Mutants of a minibinder designed against a phage protein

The target is a phage protein, or possibly one domain of it: MANKEILVQRLMLKGFIAEAEIEDEVEDFRAQFQMIINQAKELGDKEHSAVIMAMTLIGLDLADESGV

The starting binder has 93 residues: SPISELALTIAIIIAHIAMNIALVKFLEKYAKEKGSEIAKELIKVTKRLVSQAIDQMDAIKEEAEENGEGDSQARQLFEIYRQIKREFEREVQ

Predicted starting complex, target first:
């Protein structure tokens, strides 16, 4: 159930990114975030937990903002 | 790991919900200012995903309470979840 909706969201988000003409910029940032996550995983469980907590804090800050 | 498996699961779902709320807020502004049918449809899908994540989290919370789990990390994260759930309910209206 959730996997199908995530697939739909991913495809629609890629379409939006293309419409907005920001594909290259989005991929540049996505790759940097993925590299940070991967580096934390390689360092150990503590660092992996820390990057998850950091992402959670960022998500909360973004949700609290209006119009950015 | 210094963080319990339950607490880590809760944090991942909070991050998912929070980031999707931020996405909805951004897309709503974009659709009003620029007009975008893709953005409007993406908002609908995103809200459904948040609703599903809320149902999942509510089930996790109910199960934890039934089992008498005293994990203080999970309890603190459930409070954060309550706040972000309230914000989503406000946004859905």

All structures and binding effects described here are computed, and none is measured.

The first mutant combines A15L and L27A in binder helix 1. The starting design has no reliable placement on the target, so neither old residue has assignable contacts. Predicted affinity is higher, and the mutant becomes the incumbent. Leu15 lies against target Met55 and Thr56, while Ala27 only grazes target Phe16. The larger side chain at 15 may supply a hydrophobic anchor, though either mutation could be responsible.

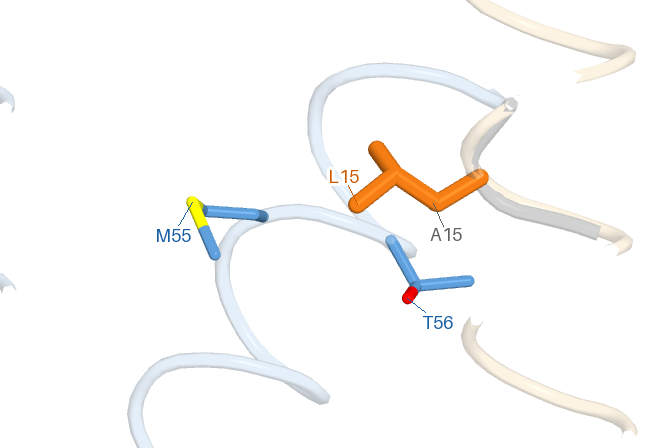
A15L beside target Met55 and Thr56, with the old side chain in gray, the new in orange and target residues in blue. Here and below, any dashes link polar atoms that lie close in one sampled model; a bond that most other predictions lack is treated as absent in the text.

N20Q and E87I alter Asn20, which hydrogen-bonds to target Gln9, and Glu87 in helix 3, which sits near the like charge of target Asp64. Predicted affinity is lower, and the incumbent stays. The mutant cannot be placed with confidence. The longer glutamine may misalign the hydrogen bond, but its effect cannot be separated from that of Ile87.

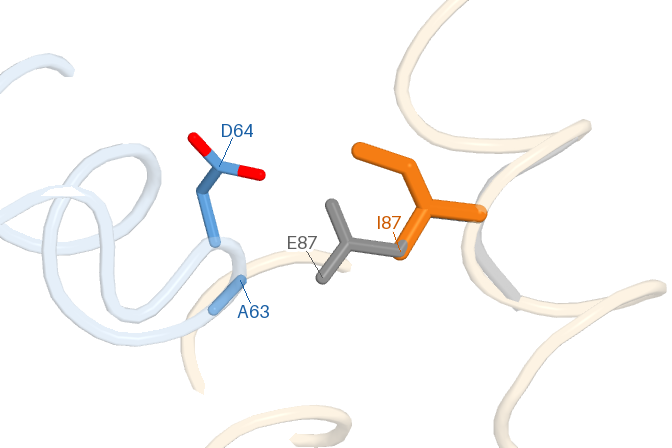
E87I laid onto the incumbent's pose, with target Ala63 and Asp64.

L42G is paired with E87Q. Leu42, in helix 2, rests on target Met12, Leu13 and Phe16, and Glu87 again neighbors target Asp64. Predicted affinity is much lower, with no dependable binding geometry. Glycine removes a hydrophobic side chain and tends to destabilize helices, which probably outweighs any relief of repulsion at 87.

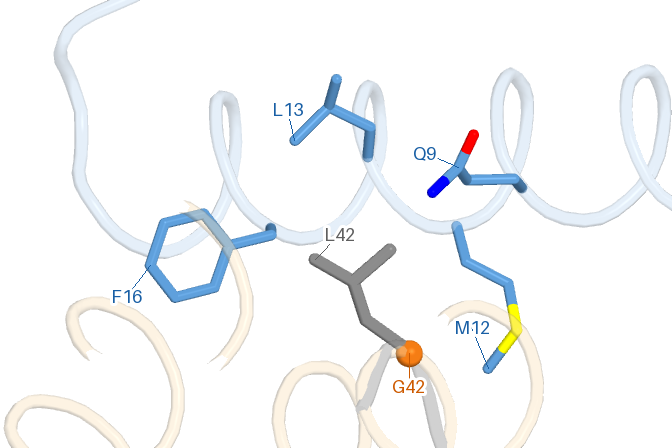
L42G with target Gln9, Met12, Leu13 and Phe16.

A18V and I21S change two helix 1 residues: Ala18, touching target Gly59 and Leu60, and Ile21, touching target Ala63. Predicted affinity is about the same, so the incumbent is retained. Val18 meets target Gly59 and Ala63, Ser21 has no persistent partner, and binder Lys25 reaches target Ser66. Binder Ile14, Met19 and Ala22 lose touch with target Leu60, Gly59 and Leu62, respectively. The packing appears to rearrange without net benefit.

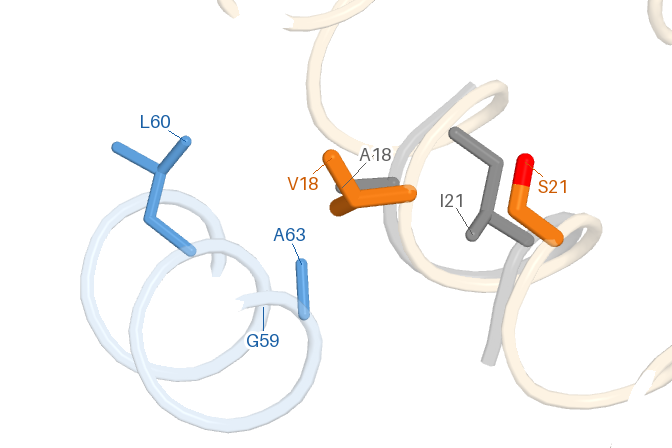
A18V and I21S with target Gly59, Leu60 and Ala63.

The next mutant carries A22M, L49S and E87H. Ala22 contacts target Leu62, Leu49 lies along target Glu5, Ile6 and Gln9, and Glu87 is close to target Asp64. The result is lower predicted affinity, and the binder's position becomes uncertain. Serine may leave the surface under Leu49 uncovered, or methionine may crowd the space at 22.

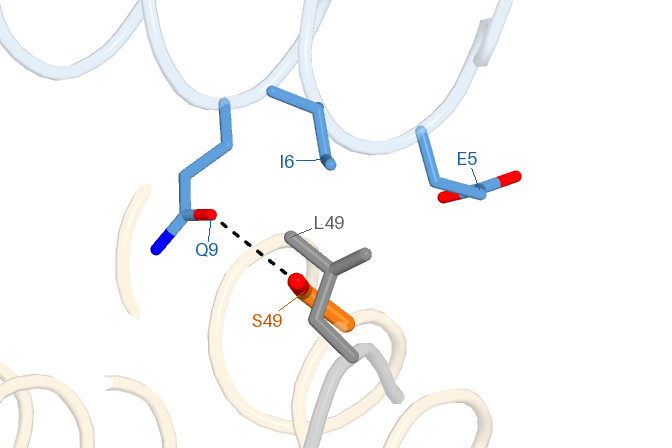
L49S with target Glu5, Ile6 and Gln9.

E41K and L42D replace adjacent helix 2 residues. Both touch target Met12, and Leu42 also covers target Leu13 and Phe16. Predicted affinity is far lower, and no trustworthy complex emerges. The cost of burying a carboxylate against three nonpolar side chains is a likely cause, although Lys41 may contribute.

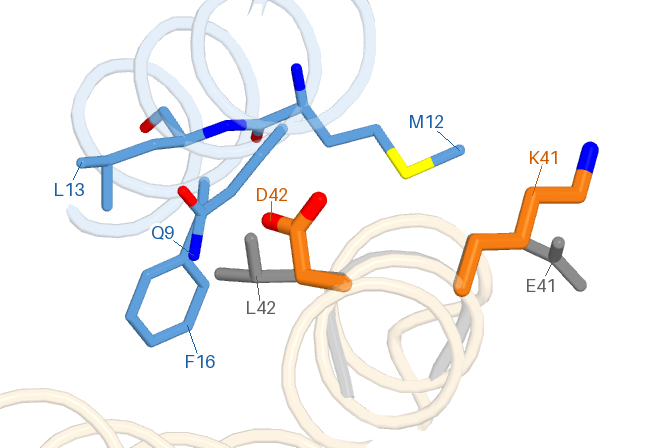
L42D and E41K laid onto the incumbent's pose, with target Gln9, Met12, Leu13 and Phe16.

A22I and A27V enlarge two alanines, one against target Leu62 and the other at the edge of target Phe16. The mutant has lower predicted affinity and no well-defined placement. Beta-branched residues are bulkier near the backbone and less suited to helices than alanine. Together with the A22M mutant, this suggests limited room at 22, though neither tests that position alone.

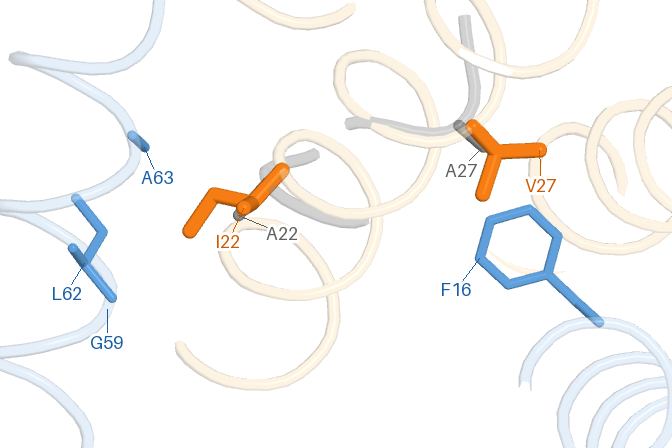
A22I and A27V with target Phe16, Gly59, Leu62 and Ala63.

E87K alone reverses the binder's charge beside target Asp64. Predicted affinity is higher, and this mutant is the new incumbent. Lys87 forms a salt bridge with Asp64, leans on target Ala63 and hydrogen-bonds to its backbone. Turning repulsion into attraction plausibly explains the gain. Isoleucine, glutamine and histidine lack lysine's dependable positive charge, and each came with other mutations that could have masked a benefit.

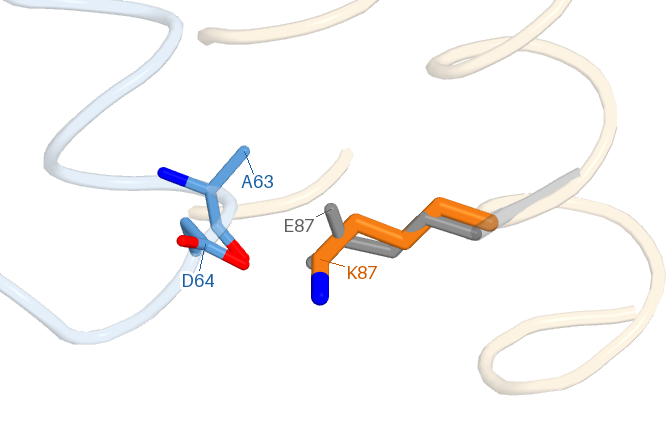
E87K with target Ala63 and Asp64.

I21L and L42P modify Ile21, against target Ala63, and Leu42, against target Met12, Leu13 and Phe16. Much lower predicted affinity follows, and the complex is no longer reliably modelled. Proline is the likelier cause, since it removes the leucine's packing and cannot donate a helical backbone hydrogen bond.

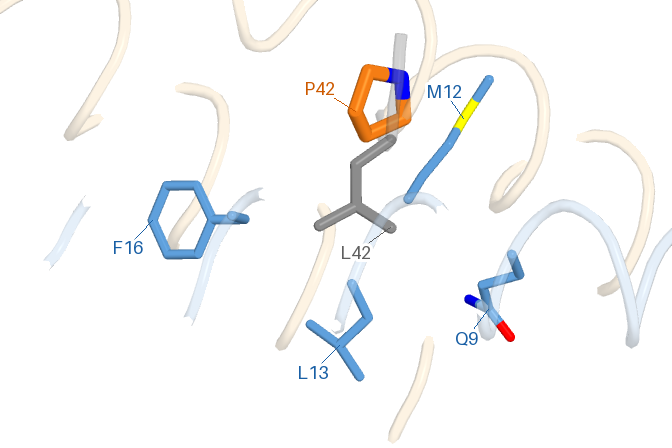
L42P with target Gln9, Met12, Leu13 and Phe16.

H16K in helix 1 and Q56E in helix 2 replace residues with no lasting target contact. Predicted affinity is higher, and both mutations pass into the incumbent. Neither new residue holds a contact with the target either, so the contacts leave this gain unexplained.

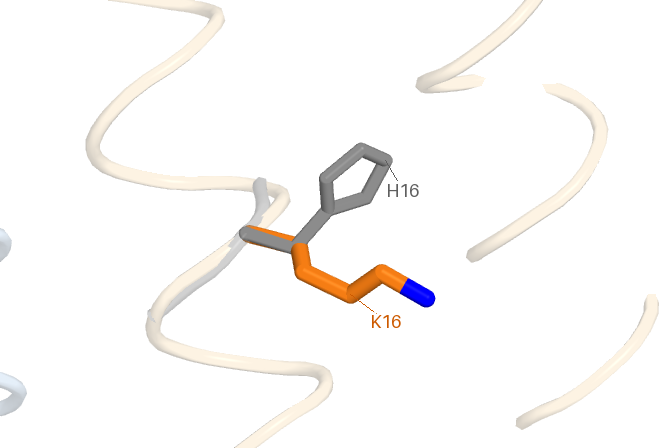
H16K, with no target residue near enough to be drawn.

V45Q is combined with Y81F. Val45, in helix 2, sits against target Val8, Gln9 and Met12, whereas Tyr81 has no regular target partner. Predicted affinity is lower, leaving the incumbent in place. Gln45 keeps those neighbors and adds hydrogen bonds to target Glu5, including its backbone, and Phe81 still has no partner. The new bonds may not repay the cost of desolvating an amide in a partly nonpolar site, though Y81F could also matter.

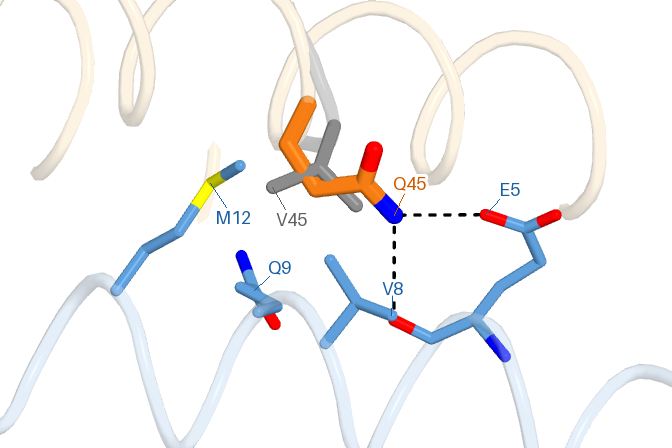
V45Q with target Glu5, Val8, Gln9 and Met12.

L49F alone puts an aromatic ring where leucine touches target Glu5, Ile6 and Gln9. Predicted affinity is much lower. Phe49 retains Ile6 and Gln9 but not Glu5, while binder Val45 loses target Met12 and binder Ile12 loses target Ile52. The rigid ring seems to disturb the fit well beyond its own site. With the earlier serine mutant, this points to a need for leucine's size and shape.

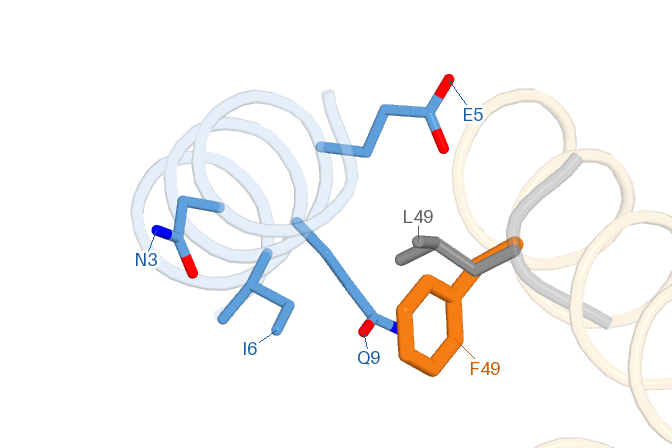
L49F with target Asn3, Glu5, Ile6 and Gln9.

A18Q and V45R lengthen Ala18, against target Gly59 and Leu60, and Val45, against target Val8, Gln9 and Met12. Predicted affinity is far lower, and the binding arrangement is unresolved. Either long polar side chain may be hard to accommodate where a compact one sat.

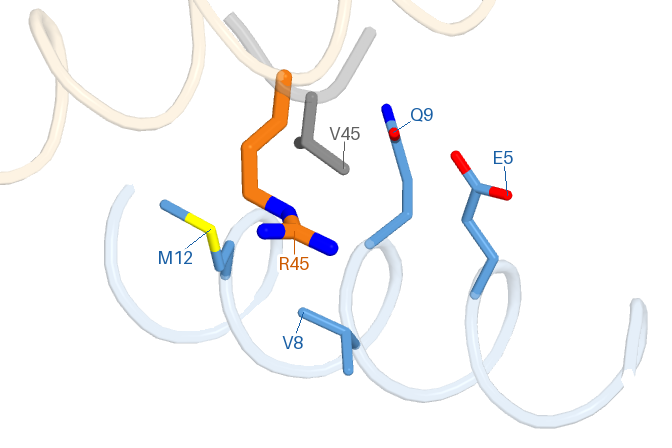
V45R with target Glu5, Val8, Gln9 and Met12.

Q73E, I80T and R86K all fall in helix 3, and of the old residues only Ile80 has a steady target contact, with Leu60. This mutant shows higher predicted affinity and replaces the incumbent. Thr80 still touches Leu60, Glu73 and Lys86 have no stable partners, and binder Pro2 loses contact with target Lys46. These contacts do not account for the gain, but threonine appears tolerated at 80.

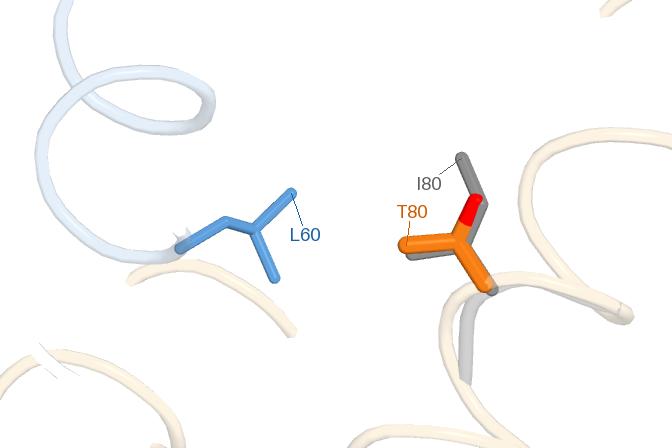
I80T with target Leu60.

A18S and Q52I change Ala18, on target Gly59 and Leu60, and Gln52 in helix 2, which hydrogen-bonds to target Asn3. Predicted affinity is higher, and both are carried forward. Ser18 keeps the alanine's contacts, and Ile52 settles against target Ala2 and Glu5. Binder Phe26 gains contact with target Phe16, while binder Arg48 loses a salt bridge to target Glu5. Added packing may outweigh the lost polar interactions, although neither mutation is isolated.

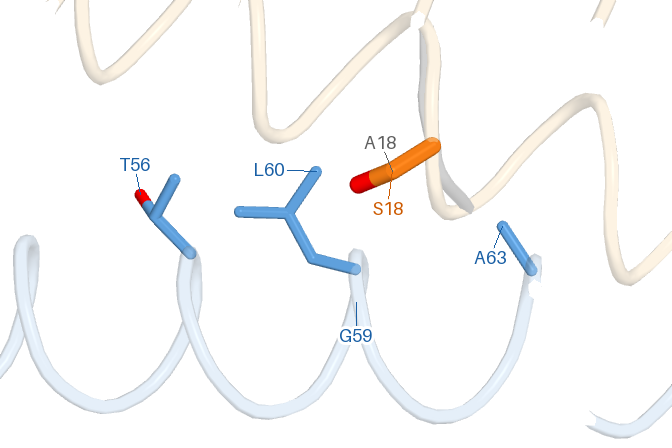
A18S with target Thr56, Gly59, Leu60 and Ala63.

I14L and R82E alter Ile14, which touches target Thr56 and Leu60, and Arg82, which has no consistent target contact. Predicted affinity is essentially unchanged, and the incumbent stands. Leu14 keeps both neighbors and Glu82 gains none, while binder Ile84 loses target Leu60. The two similar aliphatic residues seem to serve about equally at 14.

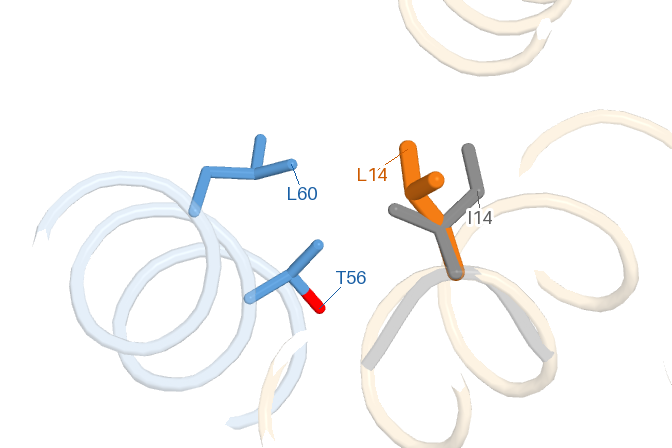
I14L with target Thr56 and Leu60.

The best design overall carries A15L, H16K, A18S, L27A, Q52I, Q56E, Q73E, I80T, R86K and E87K. It has a confidently modelled interface and much higher predicted affinity than the start.

Its sequence is: SPISELALTIAIIILKISMNIALVKFAEKYAKEKGSEIAKELIKVTKRLVSIAIDEMDAIKEEAEENGEGDSEARQLFETYRQIKKKFEREVQ

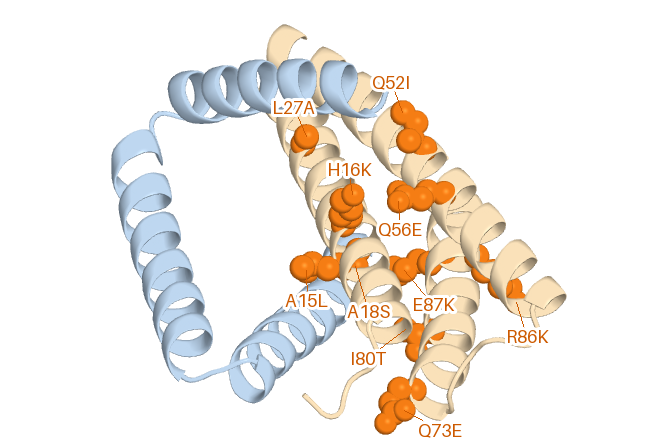
The final complex, with the target in pale blue, the binder in pale orange and side chains that differ from the start as orange spheres.

The predictions favor a binder that covers two largely nonpolar helical surfaces of this target. On the first, binder Leu42 covers target Met12, Leu13 and Phe16, with Phe26, Tyr30, Ile38 and Ala39 of the binder also gathered around Phe16. Aliphatic side chains continue along helix 2, with compact valine at 45, leucine at 49 and isoleucine at 52. Binder Asn20 and Thr46 hydrogen-bond to target Gln9, and binder Ser36 to target Glu19.

On the second surface, leucine is favored at binder position 15, against target Met55 and Thr56, and either isoleucine or leucine fits at 14. Small side chains appear to suit position 18, over target Gly59 and Leu60, and position 22, beside target Leu62. The clearest single gain in predicted affinity comes from lysine at 87, opposite target Asp64.

The predictions disfavor phenylalanine at 49 and a negative charge at 87. Less directly, because these mutations came in combinations, they argue against glycine, proline or aspartate at 42, serine at 49, long polar residues at 18 or 45, larger residues at 22, and glutamine at 20. An added hydrogen bond does not by itself ensure higher predicted affinity, and the modelled fit of the surrounding packing deserves at least as much attention.